The DUF86 domain-containing protein from Parabacteroides poses a mixed chemical problem. Its helices display methionines among acidic and basic side chains, next to a loop carrying aromatic rings, so a binder has to cover greasy surface while accommodating the charges around it.

Target sequence: MCKEEIALLLEQIRDSLAVVMERALVVKTVEDFTHSADGMMRLDSICMQLVTVGEAIKNIDKYTNKELFPRYPSIDWRSVMGLRDIIAHQYFNVDADIIFRIVKVNIPELLIVIDHIIADQKEESLKENTE

The starting 77-residue minibinder, which meets the site with two helices: MTERERRIARLKKLISILKRLIPAHEAHAEQVEREAAAEERGVRRRHLEFKAKVVREFIDMRKRFLAETQRALREAE

Predicted starting complex, target first:
Amino acid sequence: MCKEEIALLLEQIRDSLAVVMERALVVKTVEDFTHSADGMMRLDSICMQLVTVGEAIKNIDKYTNKELFPRYPSIDWRSVMGLRDIIAHQYFNVDADIIFRIVKVNIPELLIVIDHIIADQKEESLKENTE
Amino acid sequence: MTERERRIARLKKLISILKRLIPAHEAHAEQVEREAAAEERGVRRRHLEFKAKVVREFIDMRKRFLAETQRALREAE
Repeated sequence: MCKEEIALLLEQIRDSLAVVMERALVVKTVEDFTHSADGMMRLDSICMQLVTVGEAIKNIDKYTNKELFPRYPSIDWRSVMGLRDIIAHQYFNVDADIIFRIVKVNIPELLIVIDHIIADQKEESLKENTE
Repeated sequence: MTERERRIARLKKLISILKRLIPAHEAHAEQVEREAAAEERGVRRRHLEFKAKVVREFIDMRKRFLAETQRALREAE
């Protein structure tokens, strides 16, 4: 995977996180996820996005030889890469409290950091091109 | 309304929700699969293929939950 492909995956991650935040705007309590068809559809949509984000992060981590994400230590990247397992466990146990916290607290923080990574990658690319 | 009758009503409502949810997810999986088939950029295509696989995993989980909920309703009745 080359730098252009990593940049594409980062943009896809950013877009997915933005969708999660947008779809979570109307969610005020955990019960908003579980007490209606619309709520359960919203929960499933959000969880699907989070699983795809975790896998994409894992792929970038592998292709960057685990050297990229340690530069941004404010995020627990191991937990992000483990989102599929976390979601599968909580989803089947009908416990949306952990998903609600991830969506309301952790995802906004992750989006901010992903934006920083994208900006840094663009700056590094510009330096390489002018050399 | 008795406790048994309340439980039966909750199970019936949940079954109704799941029966609407599953076909909606199936339609979404098919849409993502069509998007993947049309995508020429290999990295983006692989991402879409993974997304479709995830949607189908959620369909399977919701189908199992539906079957368990239907079983619980039969036992409560």

All structures and binding outcomes here come from computation, with nothing measured. Each candidate is compared with the parent sequence, meaning the best design up to that point, and substitutions are always in the binder.

## Candidate 1: L18S, F58V, R62P

Binder L18 grazes target M40, while F58 sits among target D44, C47, M48, V51, I87 and Y91. Binder R62 forms a salt bridge with target D44 and a hydrogen bond with Y91. Replacing all three brings a large predicted loss, and no reliable pose emerges. A smaller hydrophobic surface, a missing charge pair and a proline within helix 2 could each contribute.

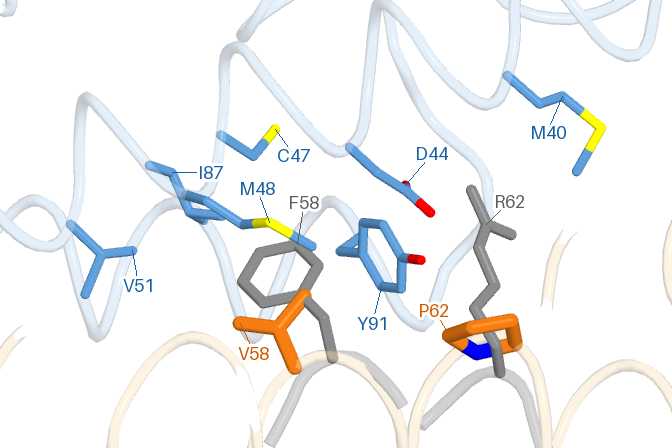
F58V and R62P overlaid on the parent's pose near target D44, M48 and Y91, with old side chains gray, new ones orange and target residues blue. Dashes in these pictures mark polar contacts in a single prediction; the text counts only contacts that most of the models share.

## Candidate 2: F50A, F58Y, R62L

Binder F58 and R62 change again, this time with F50, which lies against target V51, T52 and E55. The candidate scores far below the parent sequence. It cannot be placed with confidence, so contacts offer no explanation, though leucine certainly cannot supply arginine's charge.

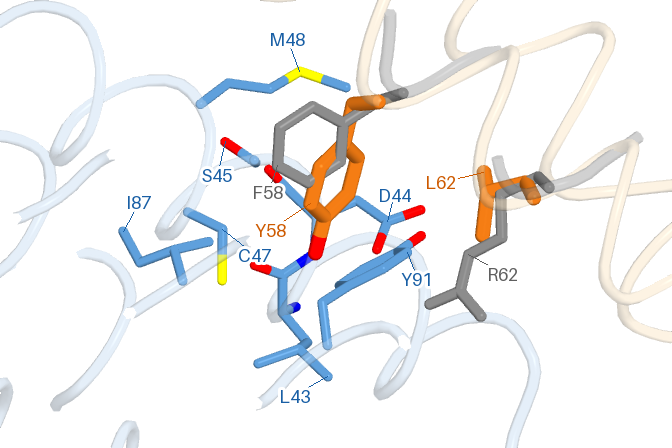
F58Y and R62L overlaid on the parent's pose near target D44, C47 and Y91.

## Candidate 3: R20L, V54H

Binder R20 only brushes target A37, whereas V54 rests on target M48 and V51. Predicted binding is much weaker with the two substitutions. No dependable binding mode is found. A bulky, polar histidine may fit poorly in valine's hydrophobic spot, but its effect is not isolated.

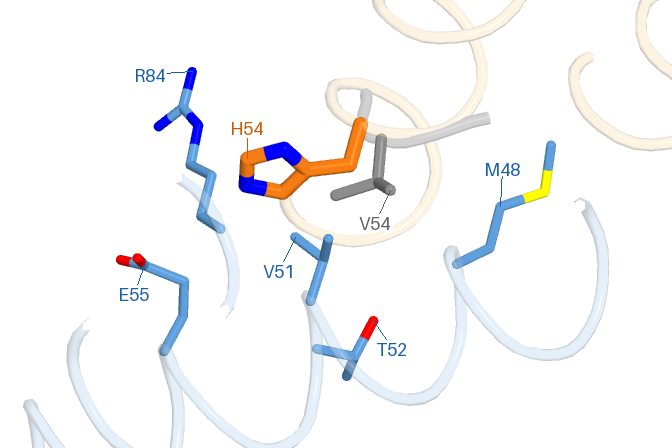
V54H beside target M48, V51 and E55.

## Candidate 4: L18W, R44Q, V54K

Binder L18 and R44 make glancing contacts, the first with target M40 and the second with L8 and Q12, while V54 covers target M48 and V51. The combination is predicted to destabilize the complex. In a shifted pose, binder W18 hydrogen-bonds to target Y91, Q44 meets target L8, and K54 pairs with target E55. Binder L14 and L21 both leave target M40, suggesting that the new polar contacts do not repay the disturbed packing.

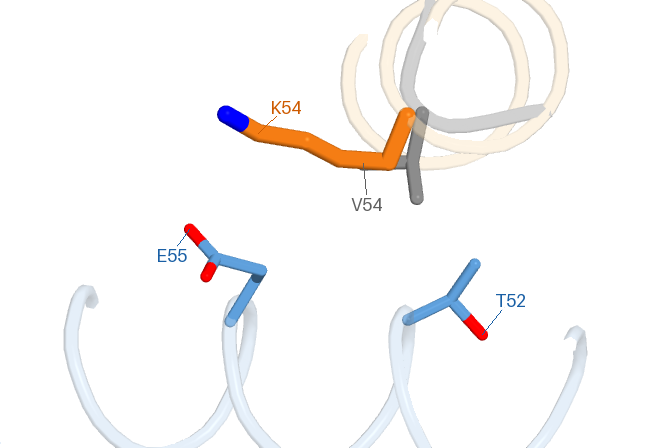
V54K near target T52 and E55, with the old binder superposed on the new pose.

## Candidate 5: L21V

On helix 1, binder L21 lies over target M40 and M41. Shortening it gives a predicted gain, and L21V is carried forward. Valine keeps both methionines and adds target A37. Binder L18 and R62 now engage target M40 as L14 lets go, and binder R20 settles against target A37. The smaller side chain probably lets the helix seat more snugly.

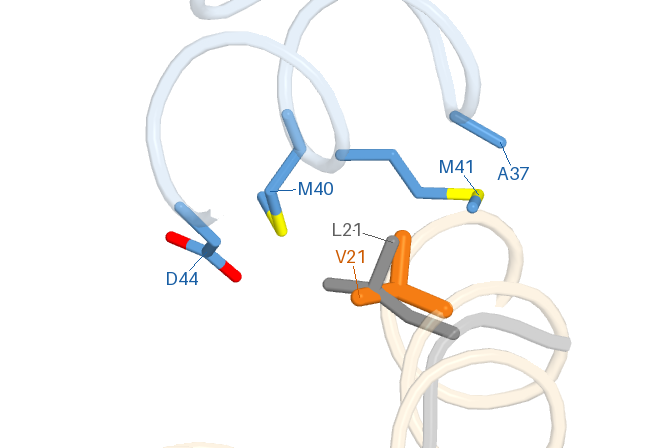
L21V among target A37, M40 and M41.

## Candidate 6: L18D

Aspartate replaces binder L18, which now rests against target M40. This scores far below the parent sequence. D18 holds no lasting contact with the target, and a carboxylate, costly to strip of water, is likely a poor neighbor for methionine.

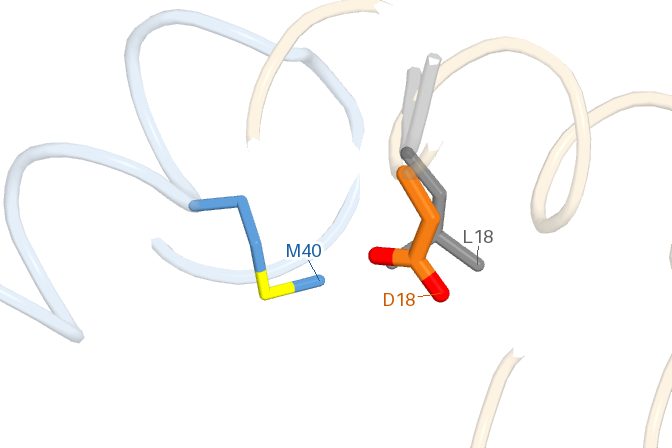
L18D next to target M40.

## Candidate 7: M61L

Binder M61 leans on Y91 in the target's loop. With leucine there, predicted binding is essentially unchanged, and the parent sequence stays. L61 touches target Y91 and F92, so one medium-sized hydrophobic residue seems able to stand in for another.

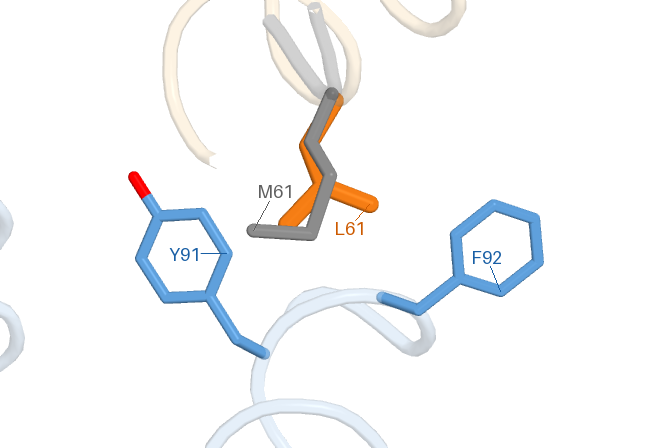
M61L beside target Y91 and F92.

## Candidate 8: F58G, R62K

Binder F58 contacts target D44, C47, M48, V51 and Y91, and R62 links target M40, D44 and Y91. The result is a large predicted loss. Binder K62 preserves the salt bridge to target D44 but none of arginine's other contacts, and G58 hardly reaches target Y91. That charge pair alone appears insufficient when the ring and the surrounding contacts are gone.

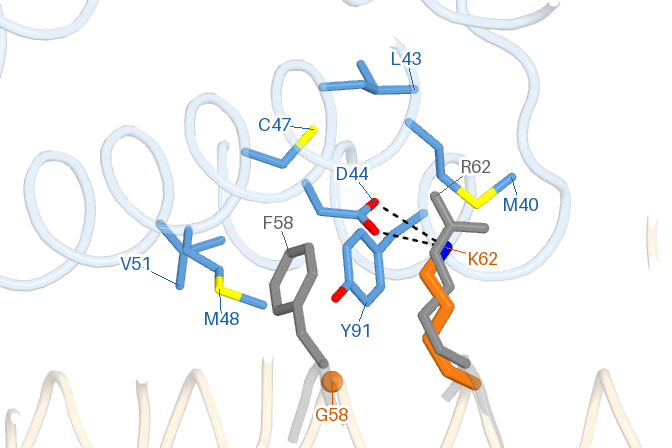
R62K and F58G facing target D44, M48 and Y91.

## Candidate 9: F50G, M61Q

Binder F50 covers target V51, T52 and E55, and M61 touches target Y91. This candidate scores above the parent sequence and replaces it. Binder G50 has no stable contact, while Q61 reaches target Y91 and F92. Elsewhere, binder R44, H47 and K51 pick up target Q12, L9 and T52, respectively. A small resettling of helix 2 might offset the missing ring, but the contacts do not clearly explain the gain.

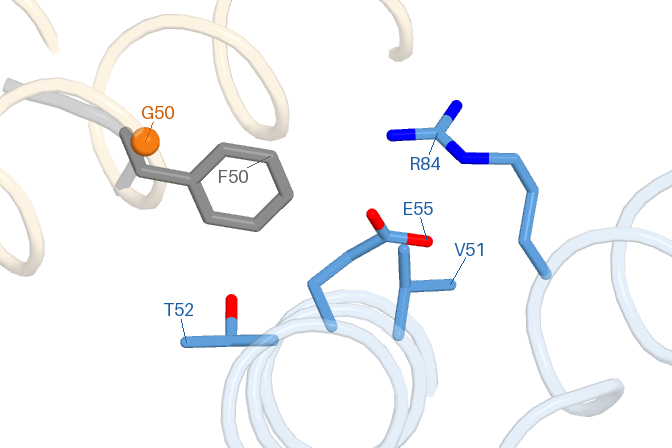
F50G opposite target V51, T52 and E55.

## Candidate 10: G50F, K51Y, Q61M

Two substitutions reverse the previous step, at the contact-free G50 and at Q61 beside target Y91 and F92. The third replaces binder K51, which touches target T52. Together they are predicted to stabilize the complex, and all are carried forward.

Binder Y51 spreads over target M48, Q49 and T52. The restored F50 meets target T52, E55 and R84, and M61 meets target F92, N93 and V94. Only K51Y separates this sequence from the lower-scoring candidate 5, so tyrosine earns the credit for that difference, probably because its ring covers more of the target helix than lysine does.

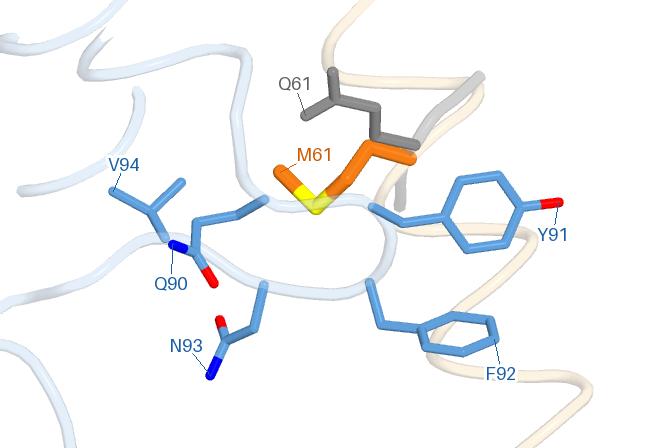
Q61M along the target loop from Q90 to V94.

## Candidate 11: I17V

Binder I17 nestles against target S36, A37 and M40. Predicted binding is weaker with valine, which is one carbon smaller. V17 keeps the same partners but may fill the space less well. Farther away, binder F50 loses target R84 and F58 loses target V94.

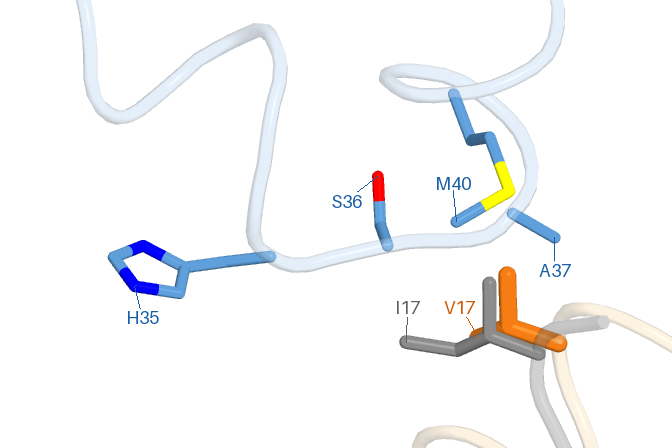
I17V near target S36, A37 and M40.

## Candidate 12: H47R, R62E

Binder H47 touches target Q12, and R62 pairs with target D44 while contacting M40 and hydrogen-bonding to N93. The substitutions are predicted to destabilize the complex severely. Binder R47 still reaches target Q12, but E62, despite a hydrogen bond to target Y91, puts negative charge beside D44. Repulsion is the likeliest cause, although H47R is not tested alone.

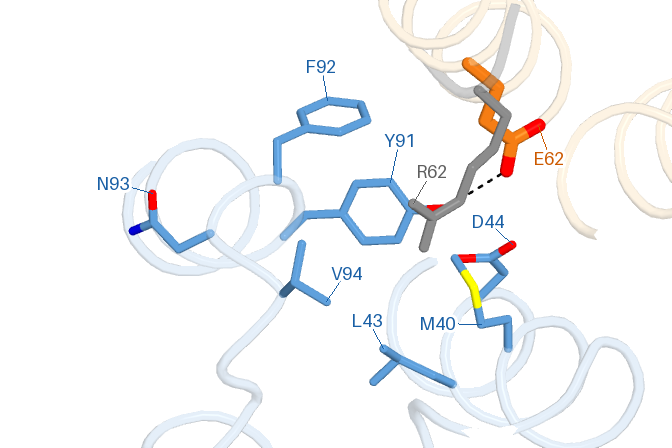
R62E with target M40, D44, Y91 and N93.

## Candidate 13: R44K, E57K, F65Y

Binder R44 skims target Q12, E57 forms a salt bridge with target R84, and F65 lies on target F92 and N93. The candidate scores about level with the parent sequence and is not kept. Binder K44 now rests on target Q12, K57 faces the like charge of target R84, and Y65 has no persistent contact. New packing by binder F58 and M61 on target Y91 may compensate, or the lost interactions may matter little.

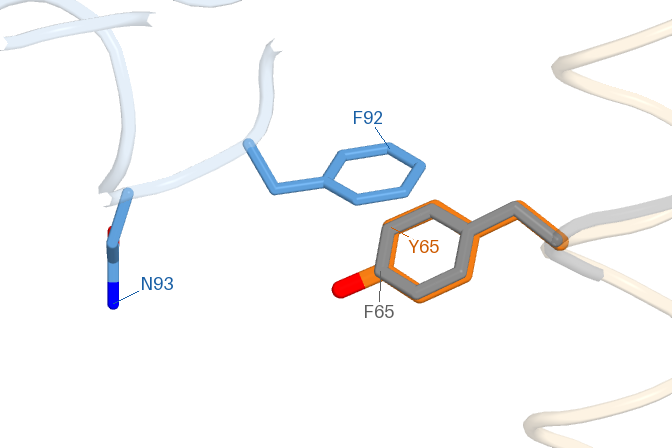
F65Y beside target F92 and N93.

## Candidate 14: I17L

Binder I17, against target S36, A37 and M40, is exchanged for its isomer. The outcome is a predicted loss. Leucine touches the same residues, so the local contacts do not explain it, though its different branching may alter how the binder sits.

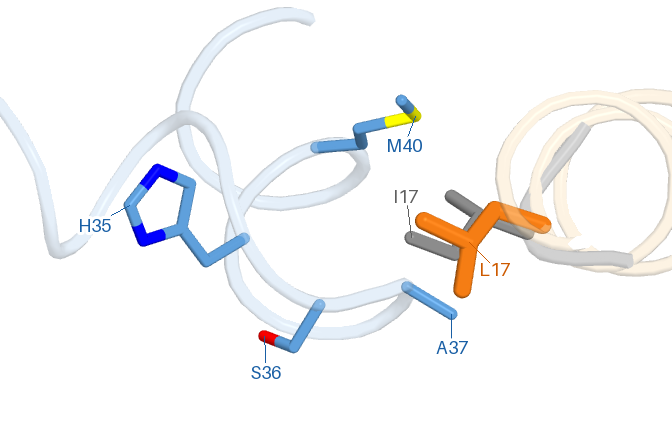
I17L against target S36, A37 and M40.

## Candidate 15: I17T

Threonine keeps the branching of binder I17 while bringing a hydroxyl to target S36, A37 and M40. It scores below the parent sequence. T17 retains target A37 and M40 but loses S36. Taken with valine and leucine, this suggests that the position prefers isoleucine's particular size and shape.

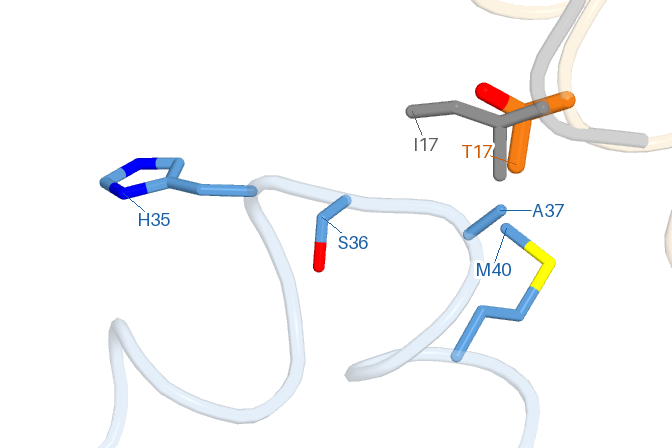
I17T alongside target S36, A37 and M40.

## Candidate 16: V21L, H47P

Binder V21 spans target A37, M40 and M41, and H47 meets target Q12. Predicted binding is weaker after both change. Binder L21 holds only target M40, while P47 still touches target Q12. Leucine's disadvantage agrees with candidate 5, and proline may also strain helix 2.

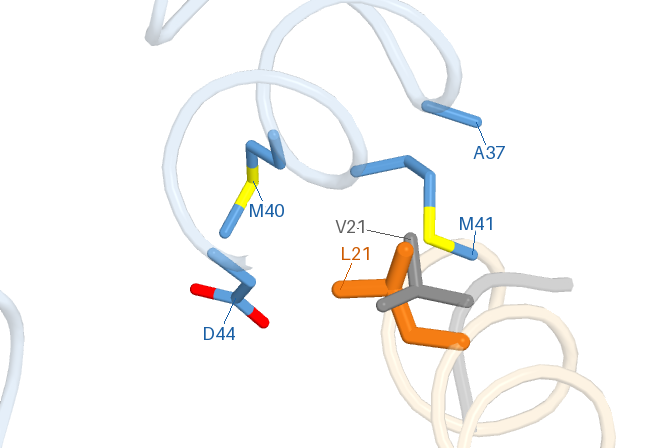
V21L among target A37, M40 and M41.

## Candidate 17: V54A, M61G

Binder V54 sits on target M48 and V51, and M61 on target F92, N93 and V94. Trimming both yields a predicted loss. The smaller residues only graze target V51 and F92, respectively, and binder R64 loses its hydrogen bond to the backbone of target Y91. Thinner packing at either position could be responsible.

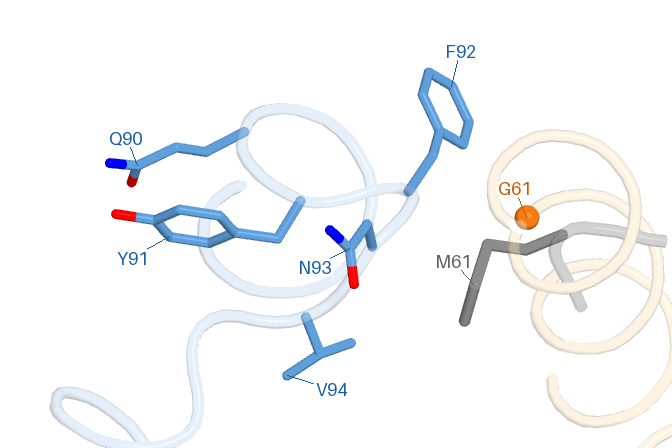
M61G by target F92, N93 and V94.

## Candidate 18: K13S, V21M, F58E

Binder K13 lightly touches target H35, V21 covers target A37, M40 and M41, and F58 sits among target D44, C47, M48, I87 and V94. This candidate scores far below the parent sequence. It adopts a different pose, with binder S13 just reaching target M40, M21 on target M41 and D44, and E58 against target M48 and V51 while pairing with R84. That salt bridge probably cannot replace the aromatic packing, though the other substitutions may share the blame.

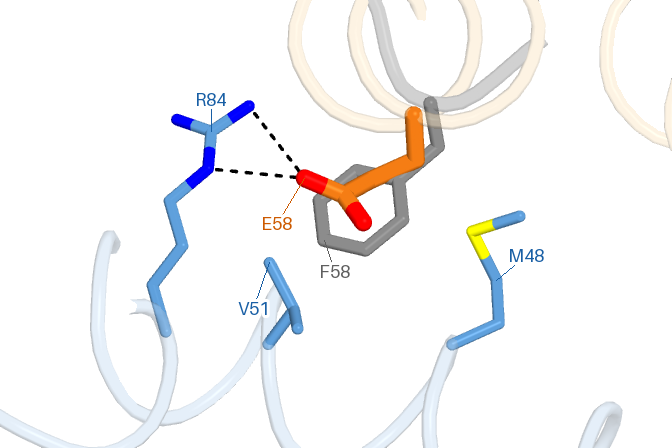
F58E near target M48, V51 and R84, with the old binder superposed on the new pose.

## What the predictions favor

The best design overall is candidate 10: MTERERRIARLKKLISILKRVIPAHEAHAEQVEREAAAEERGVRRRHLEFYAKVVREFIDMRKRFLAETQRALREAE

It differs from the start only by L21V and K51Y, yet its predicted binding is much stronger, with a confidently modelled interface.

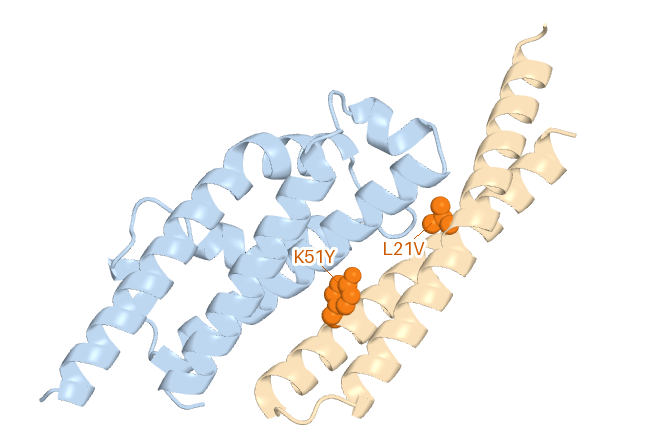
The final complex, with the target pale blue, the binder pale orange, and the L21V and K51Y side chains as orange spheres.

On binder helix 1, the predictions favor closely fitted hydrophobic residues over target A37, M40 and M41: isoleucine at 17, leucine at 18 and valine at 21. Each preference has support from a single substitution. Binder H25 hydrogen-bonds to target D44 but is never varied.

On helix 2, they favor tyrosine at 51, valine at 54 and phenylalanine at 58 around target M48, with arginine at 62 opposite target D44. The evidence for 54, 58 and 62 comes from combined substitutions, but every candidate that changes them scores lower. There appears to be more freedom at binder positions 50, 57, 61 and 65.

The changes to avoid are acidic residues against the target's methionines or D44, smaller or polar replacements for the central hydrophobic residues, and probably prolines within the helices. In these predictions, a new salt bridge does not rescue a design whose packing has been disturbed.